# An antibody Fv against a polar surface of a CSD domain-containing protein

This site on a cold-shock domain (CSD) protein poses a problem of mixed chemistry. Exposed aromatic and aliphatic side chains lie among carboxylates, amides and open stretches of loop backbone. A binder must cover the nonpolar patches while replacing the hydrogen bonds that the polar groups otherwise make with water.

Target sequence: MSTGKVKFFNQTKGFGFIIEDESNTEYFVHSTGLIDNIDEGDSVEFELVEGRKGMIAGEVKKVS

Starting Fv sequence: VH: QVQLVESGGGVVQPGRSLRLSCAASGFTFSKYAMHWVRQAPGKGLEWVAVILARNSKKYSVDSVKGRFTISRDNSKNTLFLQMNSLRAEDTAVYYCAKDIDSYYDQYAMDVWGQGTTVTVSS VL: QSVLTQPPSVSAAPGQKVTISCSGSSSNLRYRAVSWYQQLPGTAPKLLIYDNDERPSGIPDRFSGSKSGTSTTLGITGLQTGDEADYYCGTLENGTRNYVFGGGTKLTVL

This is the structural model for those sequences.
């Protein structure tokens, strides 16, 4: 389980990026990886899962 | 060719149990999320449950929580649905379906079986 | 209960174009990928469109999908009698990992 902040989420294209708090690493998130809808600046918890080009964010929930 | 074949349907009384199976072939079963979807006679599609490939997490529609359990045996390429405490409203054709993408769960069901019929009646 | 609303039926003549709408709460469809399924009479459903506008292999380009805000549509051009079927949209719910289908639309080709 990881925590971070949403960098952006493009609603039209259905993807965005999350910046992990601990590492400052950016992780891709697809709309199907969301538990909760997210927008820029939201604090989230998420799991890292293996994607095509490395680790991506999944099971994304808002924490505040 | 990718193929899914359901079995285990039948006619049972309310309160009884059934276990559905879905035999998979033609793809690397363990890499894909798998779904159960049902369709009552003359009605639309109702999603029932999913088991994810990556973390084996399971989710189900509220009406079946506590009664139905999705599971898989990757060594036998088989998906299961254990249905307990069956009710008349569970009467439906039950389909298993494969998620389209092996890298992240798309929740898009690209291959479906032909279904197995469950009838719950007195 | 259906979170996704579809018209119960649509019809058009062979060779024409038809669109089938799928609408839901603005907060859900704005953020979620929509898929479309065709169910021919007596058969299992078939995936036509995923991720709003992507066609899986083998689906002809006369089937198309689009999403704008809270509105999503399936477009079918060059209608054929073999397109007569029920069509369902589907998406993930907000707040869960549960999937939901729309109520379905019966397409009649007159």
């Amino acid at each position: 389980m990881s925590t971070g902040k949403v960098k952006f989420f493009n609603q039209t294209k259905g993807f965005g990026f999350i910046i992990e708090d601990e590492s400052n690493t950016e992780y891709f998130v697809h709309s199907t990886g969301l538990i909760d809808n997210i927008d820029e600046g939201d604090s989230v918890e998420f799991e890292l899962v293996e994607g095509r080009k490395g680790m991506i964010a999944g099971e994304v929930k808002k924490v505040s | 060719q990718v193929q899914l074949v359901e079995s285990g349907g039948g006619v049972v009384q309310p309160g009884r149990s059934l276990r559905l199976s879905c035999a998979a072939s033609g793809f690397t079963f363990s890499k894909y999320a798998m779904h159960w979807v049902r369709q009552a006679p003359g009605k639309g599609l109702e999603w029932v449950a999913v088991i994810l490939a990556r973390n084996s997490k399971k989710y189900s529609v509220d009406s079946v929580k506590g009664r139905f359990t999705i599971s898989r045996d990757n060594s036998k390429n088989t998906l299961f649905l254990q249905m307990n405490s069956l009710r008349a409203e569970d009467t439906a054709v039950y389909y298993c379906a494969k998620d389209i993408d092996s890298y992240y769960d798309q929740y898009a069901m690209d291959v479906w079986g032909q279904g197995t019929t469950v009838t719950v009646s007195s | 209960q259906s979170v996704l609303t579809q018209p119960p039926s649509v019809s058009a003549a062979p060779g024409q174009k038809v669109t089938i709408s799928c609408s839901g709460s603005s907060s859900n469809l704005r953020y979620r990928a929509v898929s479309w399924y065709q169910q021919l009479p007596g058969t299992a459903p078939k995936l036509l469109i995923y991720d709003n506008d992507e066609r899986p292999s083998g689906i002809p380009d006369r089937f198309s999908g689009s999403k704008s805000g809270t509105s999503t549509t399936l477009g079918i051009t060059g209608l054929q009698t073999g397109d007569e079927a029920d069509y369902y949209c589907g998406t993930l719910e907000n707040g869960t990992r549960n999937y939901v289908f729309g109520g379905g639309t019966k397409l009649t080709v007159l």

All structures and effects described here are computed, and none is confirmed by experiment. Binder residues carry the prefix H: (heavy chain) or L: (light chain), target residues carry none, and numbering is sequential along each chain. Each candidate derives from, and is compared with, the parent sequence, meaning the best design up to that point.

## CDR-L3 and the base of CDR-H3

Candidate 1 carries L:Gly95→Asp in CDR-L3, where the glycine forms a main-chain hydrogen bond with the backbone of Ile35. In silico, the mutation should lower affinity for the target, so it is not kept. The complex has no reliable modelled arrangement. A side chain may disturb this close approach of the two backbones.

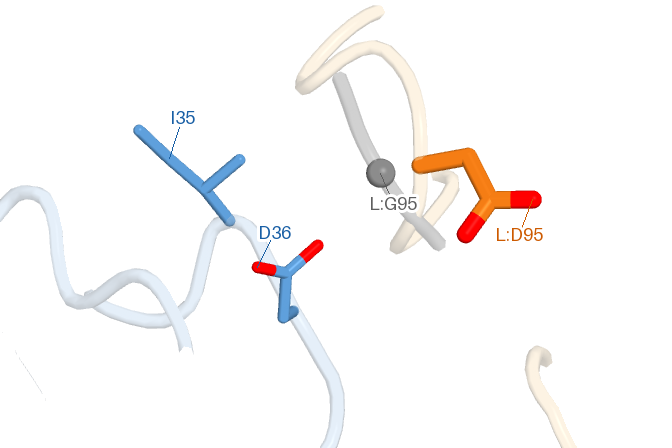
L:Gly95→Asp overlaid on the parent pose near Ile35 and Asp36, with the old residue in gray, the new one in orange and target residues in blue. These views use one predicted model apiece and draw its polar contacts as dashes; a bond that most other predictions lack is treated as absent in the text.

Candidate 2 carries H:Ala108→Gly, at a CDR-H3 position with no persistent target contact. The mutation is predicted to strengthen binding and enters the parent sequence. The glycine also stays clear of the target, but neighbouring H:Tyr107 now rests against His30 and Thr32, while L:Arg97 loses its hydrogen bond to the Leu34 backbone. Removing the methyl group may let CDR-H3 settle differently.

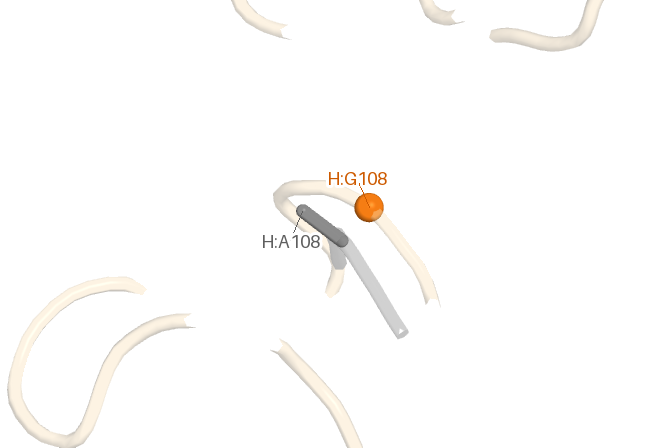
H:Ala108→Gly, with no target residue near enough to be drawn.

Candidate 3 combines H:Asn55→Arg, L:Leu92→Ser and L:Asn94→Gln. In CDR-H2, H:Asn55 hydrogen-bonds to Glu47. In CDR-L3, L:Leu92 touches Thr32, and L:Asn94 lies against Asn37 and bonds to its backbone. What the set produces is tighter predicted binding, and all three mutations are carried forward. H:Arg55 and L:Ser92 make no lasting contact, whereas L:Gln94 keeps the backbone bond and adds hydrogen bonds to the Asp36 and Asn37 side chains. Elsewhere, L:Arg97 regains Leu34 and L:Ser27 loses its bond to Asn37. No single mutation can be credited.

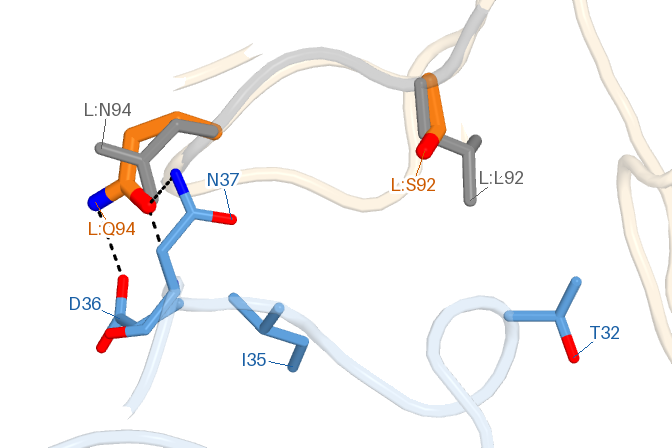
L:Asn94→Gln and L:Leu92→Ser with Thr32, Ile35, Asp36 and Asn37.

## Contacts along His30 to Asn37

Candidate 4 combines L:Ser27→Leu and L:Arg32→Ile in CDR-L1 with L:Gly95→Arg. The serine only grazes Asn37, and the glycine bonds to the Ile35 backbone. L:Arg32 lies against Leu34 and hydrogen-bonds to Asn37 and the backbones of Leu34 and Ile35. In silico, the set should lower affinity sharply, and the parent sequence stands. No dependable binding geometry emerges. Isoleucine cannot replace arginine's side-chain hydrogen bonds, although the other mutations may also contribute.

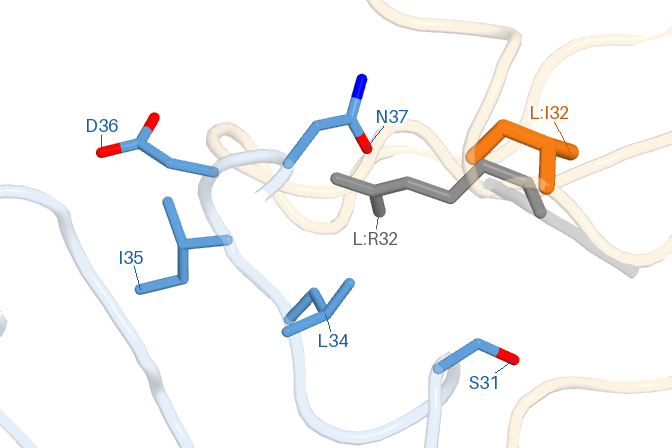
L:Arg32→Ile overlaid on the parent pose beside Ser31 and Leu34 to Asn37.

Candidate 5 carries H:Tyr107→Val, replacing the CDR-H3 ring that meets His30 and Thr32. The mutation weakens modelled binding and is set aside. Valine only brushes Thr32, and the contacts of H:Tyr103 with Glu50 and of L:Arg97 with Leu34 disappear. In this background, the shorter side chain seems to give up surface without compensation.

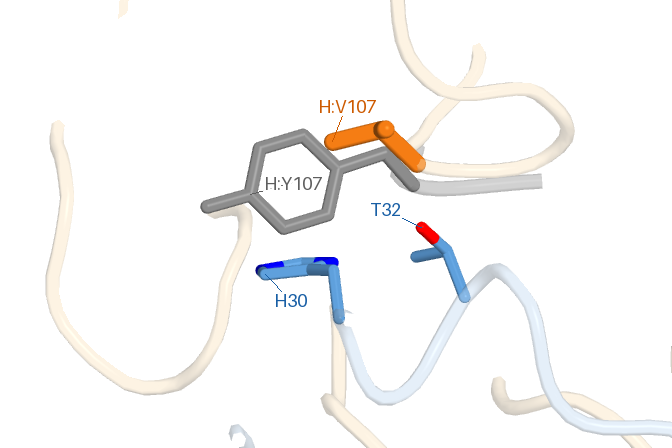
H:Tyr107→Val with His30 and Thr32.

## The Val49 region and the Asp36 loop

Candidate 6 combines H:Arg54→Leu, H:Tyr103→Trp and L:Gln94→Lys. H:Arg54 in CDR-H2 touches Val49 and forms a salt bridge with Glu59, H:Tyr103 in CDR-H3 lies along Glu50, Gly51 and Arg52, and L:Gln94 bonds to Asp36 and Asn37. The predicted result is much weaker binding, and the set is dropped. The Fv cannot be placed with confidence, so the lost charge, the larger ring and the lost amide all remain possible causes.

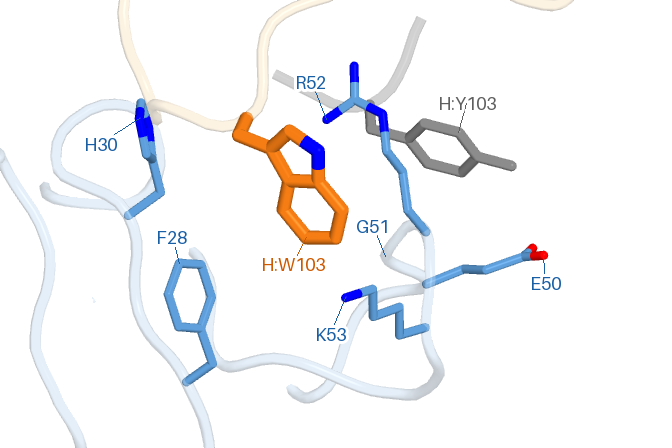
H:Tyr103→Trp overlaid on the parent pose near Phe28, His30 and Glu50 to Lys53.

Candidate 7 combines H:Arg54→Val, H:Tyr59→His and L:Tyr31→His. H:Arg54 engages Val49 and Glu59, and nearby H:Tyr59 hydrogen-bonds to Glu59. In CDR-L1, L:Tyr31 sits among Phe9, Gln11, Asn37 and Asp39, hydrogen-bonding to Gln11 and Asp39. In silico, affinity should fall steeply, and the parent sequence is retained. The new contacts are uncertain, but each replacement is shorter and may fail to reach its polar partners.

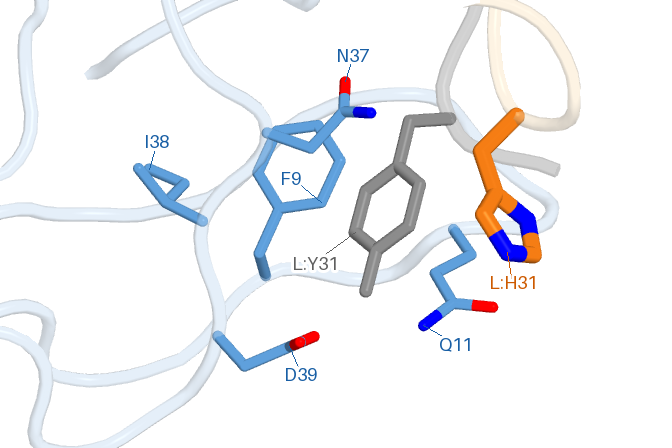
L:Tyr31→His overlaid on the parent pose among Phe9, Gln11 and Asn37 to Asp39.

Candidate 8 carries L:Gln94→Arg alone, replacing the amide that bonds to Asp36 and Asn37. The mutation is predicted to weaken binding greatly and is not kept. No well-defined complex results, despite the prospect of pairing with Asp36. The position may suit a neutral amide, which both donates and accepts hydrogen bonds, better than a long cation.

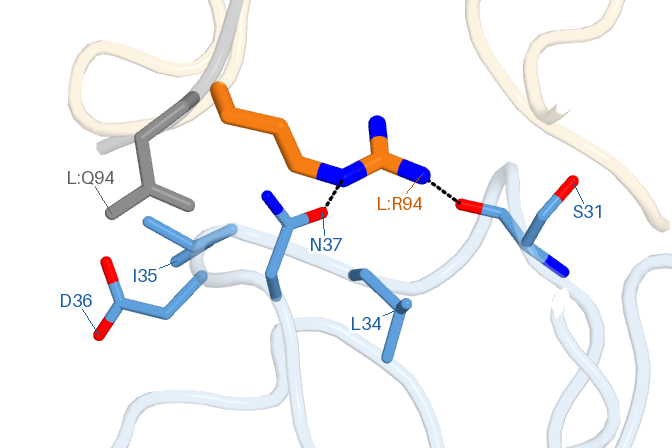
L:Gln94→Arg with Ser31 and Leu34 to Asn37.

Candidate 9 combines H:Arg55→Asn, H:Tyr107→Val and L:Gln94→Asn. H:Arg55 has no stable partner, H:Tyr107 covers His30 and Thr32, and L:Gln94 bonds to Asp36 and Asn37. What the combination produces is tighter computed binding, and it becomes the parent sequence. Both asparagines are starting residues restored: H:Asn55 now bonds to Glu59, and L:Asn94 to the Asn37 backbone. H:Val107 again just skims Thr32, but H:Tyr104 gains contact with Phe28 and Ile56, and H:Lys57 with Glu59. Since valine alone is unfavorable in candidate 5, its cost is either outweighed here or dependent on context.

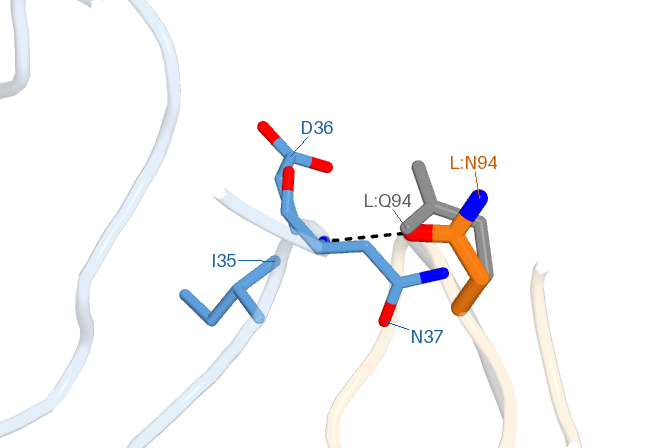
L:Gln94→Asn with Ile35, Asp36 and Asn37.

## The light-chain face at Phe9 and Ile35

Candidate 10 combines L:Tyr31→Leu, L:Asn94→Glu and L:Arg97→Asp. The tyrosine lies by Phe9 and bonds to Gln11 and Asp39, while the asparagine holds Asn37. L:Arg97 in CDR-L3 bonds to the Thr32 backbone, touches Gly33 and Ile35, and forms a salt bridge with Glu59. In silico, the set should greatly reduce affinity, and it is discarded. The binding mode is unresolved. New carboxylates near Asp36 and Glu59 plausibly cause repulsion, though the loss of tyrosine may matter as much.

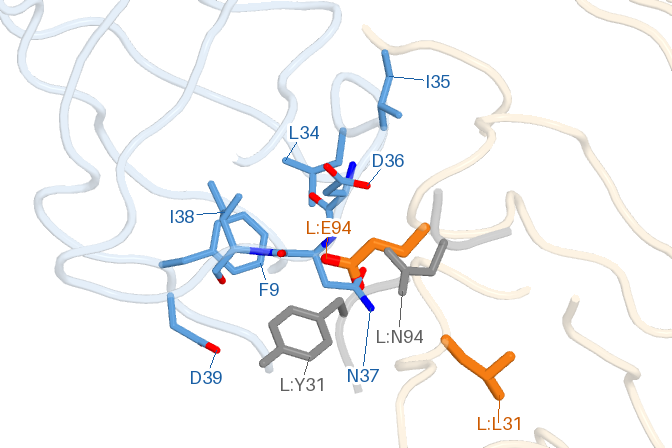
L:Tyr31→Leu and L:Asn94→Glu overlaid on the parent pose near Phe9 and Leu34 to Asp39.

Candidate 11 carries L:Gly95→Arg alone, at the main-chain link to Ile35. The mutation greatly weakens predicted binding and is not adopted. Arginine forms a salt bridge with Asp36, but the backbone bond is gone. The light chain gains hydrogen bonds to His30 and Ser31, while H:Lys57 loses Glu47 and Glu59, and H:Tyr59 loses Glu59. Accommodating the side chain appears to shift the Fv at the expense of CDR-H2.

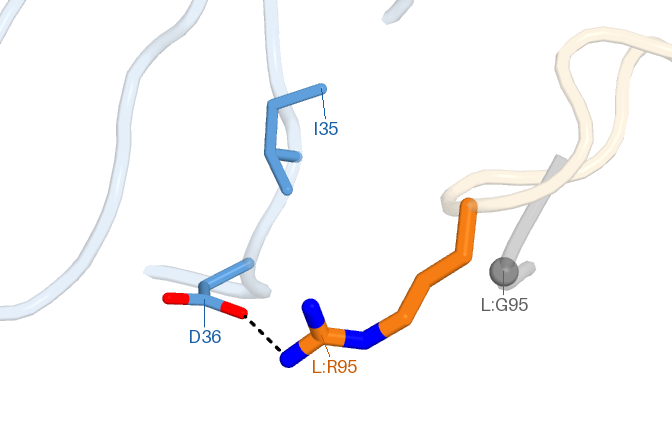
L:Gly95→Arg near Ile35 and Asp36, with the parent binder overlaid on the new pose.

Candidate 12 carries L:Gly95→Glu, placing the opposite charge at the same Ile35 contact. The computed result is much weaker binding, so glycine stays. No trustworthy arrangement is found. With aspartate, arginine and glutamate all unfavorable, the likelier constraint is space or backbone conformation rather than the sign of the charge.

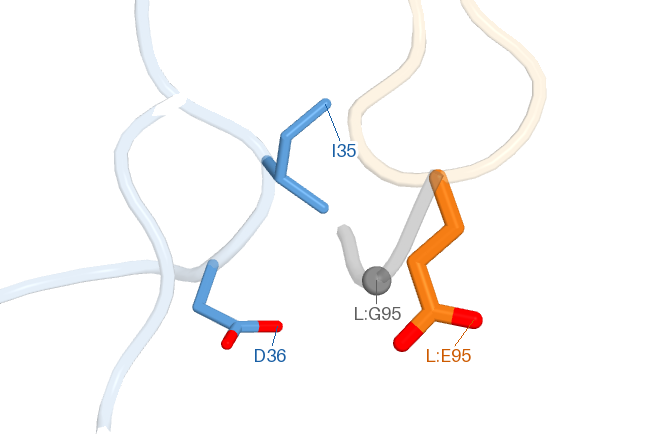
L:Gly95→Glu with Ile35 and Asp36.

Candidate 13 carries L:Tyr31→Phe, removing only the hydroxyl that bonds to Gln11 and Asp39. In silico, this should lower affinity sharply, and tyrosine is retained. The ring still meets Phe9, Gln11, Asn37 and Asp39, but the hydrogen bonds vanish. The hydroxyl therefore seems to supply much of this residue's value, perhaps by satisfying polar groups that the ring shields from water.

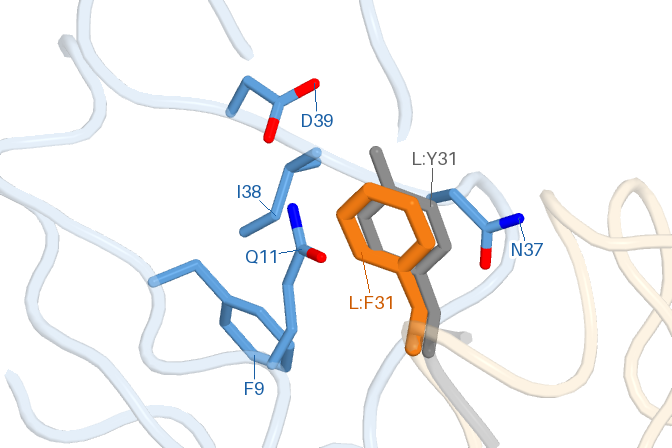
L:Tyr31→Phe among Phe9, Gln11 and Asn37 to Asp39.

Candidate 14 combines H:Asn55→Lys, H:Asp105→Asn and L:Gly95→Arg. The original residues respectively bond to Glu59, lightly touch Thr32 from CDR-H3, and pair with the Ile35 backbone. The set is expected to weaken binding greatly and is dropped. H:Lys55 finds no steady partner, H:Asn105 remains marginal, and L:Arg95 pairs with Asp36 while H:Lys57 and H:Tyr59 lose Glu59. The resemblance to candidate 11 suggests that the arginine could account for much of the loss.

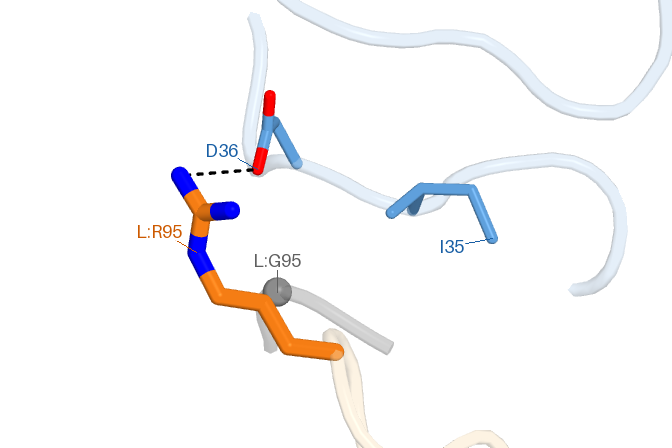
L:Gly95→Arg with Ile35 and Asp36.

Candidate 15 combines H:Tyr103→His, L:Tyr31→Phe and L:Arg97→Lys. H:Tyr103 leans on Arg52, L:Tyr31 bonds to Gln11 and Asp39, and L:Arg97 spans Thr32, Gly33, Ile35 and Glu59. What these mutations produce is far weaker modelled binding, and none is kept. Histidine touches Gly51 and Arg52 and bonds to the Glu50 backbone. Lysine retains Thr32 and Ile35 but not Glu59, which pairs with H:Lys57 instead. Phenylalanine again lacks the hydroxyl bonds, which may be explanation enough given candidate 13.

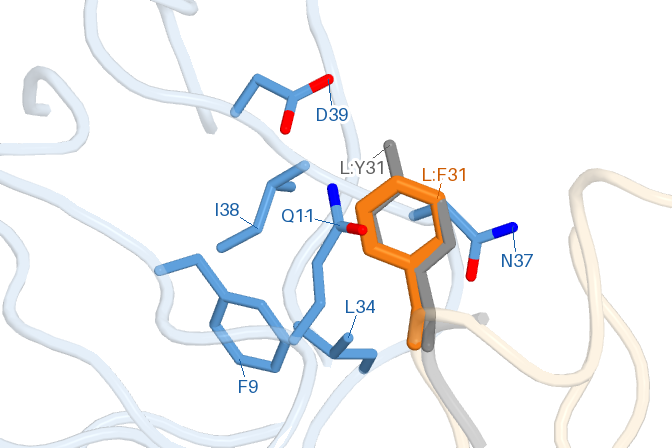
L:Tyr31→Phe with Phe9, Gln11, Leu34 and Asn37 to Asp39.

## CDR3 aromatics and the Glu47 edge

Candidate 16 carries L:Tyr99→Trp, at a CDR-L3 position with no sustained target contact. In silico, the mutation should raise affinity, and it joins the parent sequence. Tryptophan makes no sustained contact either, and L:Ser27 loses a backbone hydrogen bond to Asn37. The contacts do not explain the gain, although the larger ring might brace the loops from within.

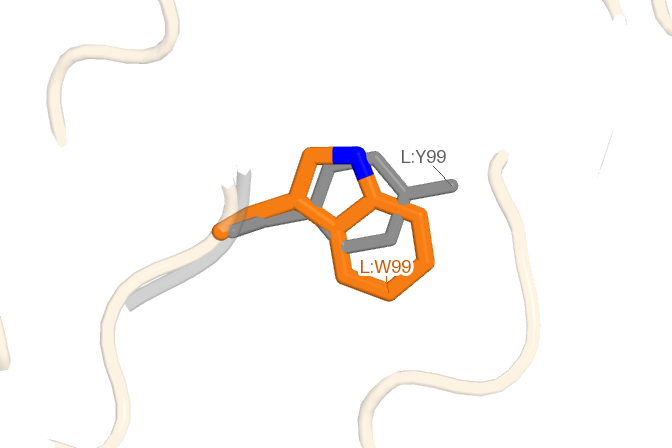
L:Tyr99→Trp, with no target residue near enough to be drawn.

Candidate 17 carries H:Tyr104→Phe in CDR-H3, where the ring lies against Phe28, His30, Thr32 and Ile56. The mutation leaves predicted binding essentially unchanged, and the parent sequence stands. Phenylalanine keeps these contacts except Thr32. Unlike L:Tyr31, this tyrosine seems to work mainly through its ring.

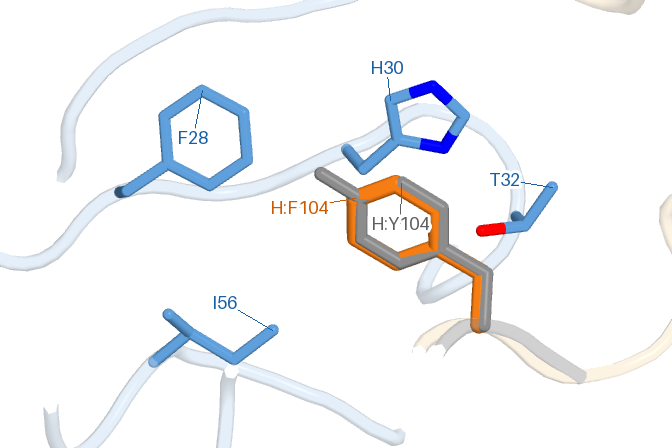
H:Tyr104→Phe with Phe28, His30, Thr32 and Ile56.

Candidate 18 carries H:Lys57→Tyr in CDR-H2, where lysine forms a salt bridge with Glu47. The predicted result is weaker binding, and lysine is retained. Tyrosine hydrogen-bonds to Glu47 and lies against both it and Glu59, while H:Asn55 loses the bond it makes to Glu47 in this parent sequence. A neutral ring apparently does not compensate for a positive charge beside these carboxylates.

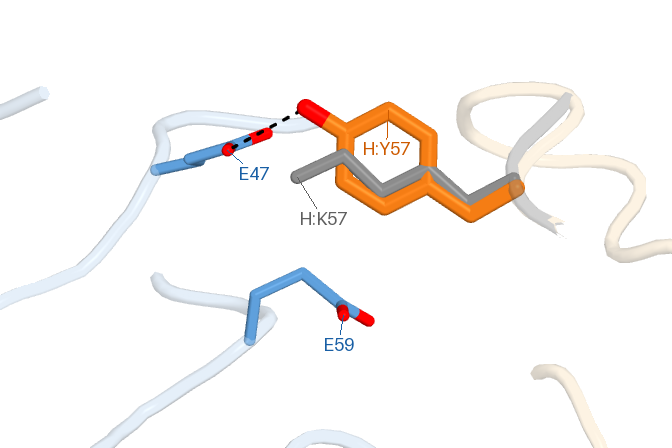
H:Lys57→Tyr with Glu47 and Glu59.

## The interface as a whole

The best design is candidate 16, which has a confidently modelled interface and is predicted to bind far better than the start. It differs by H:Tyr107→Val, H:Ala108→Gly, L:Leu92→Ser and L:Tyr99→Trp. None of these residues is a main target contact, so their net benefit is probably indirect.

Final Fv sequence: VH: QVQLVESGGGVVQPGRSLRLSCAASGFTFSKYAMHWVRQAPGKGLEWVAVILARNSKKYSVDSVKGRFTISRDNSKNTLFLQMNSLRAEDTAVYYCAKDIDSYYDQVGMDVWGQGTTVTVSS VL: QSVLTQPPSVSAAPGQKVTISCSGSSSNLRYRAVSWYQQLPGTAPKLLIYDNDERPSGIPDRFSGSKSGTSTTLGITGLQTGDEADYYCGTSENGTRNWVFGGGTKLTVL

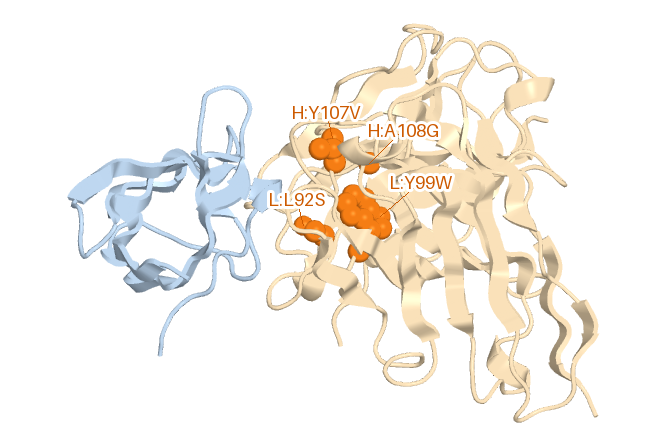
The whole final complex, with the target in pale blue, the binder in pale orange and side chains that differ from the start as orange spheres.

The predictions favor a binder that satisfies the target's polar groups precisely. Single mutations support a tyrosine with its hydroxyl at L:31 for Gln11 and Asp39, glycine at L:95 against the Ile35 backbone, a neutral amide at L:94 beside Asn37, and a cation at H:57 for Glu47. At H:104, either tyrosine or phenylalanine covers Phe28, His30 and Ile56. L:Arg32, L:Arg97, H:Arg54, H:Tyr59 and H:Tyr103 also carry the modelled interface, although they are varied only in combinations.

Behind these contacts, the predictions favor glycine at H:108 and tryptophan at L:99. They disfavor charged side chains at L:94 or L:95, removal of the L:Tyr31 hydroxyl, and trading the H:Lys57 salt bridge for aromatic contact.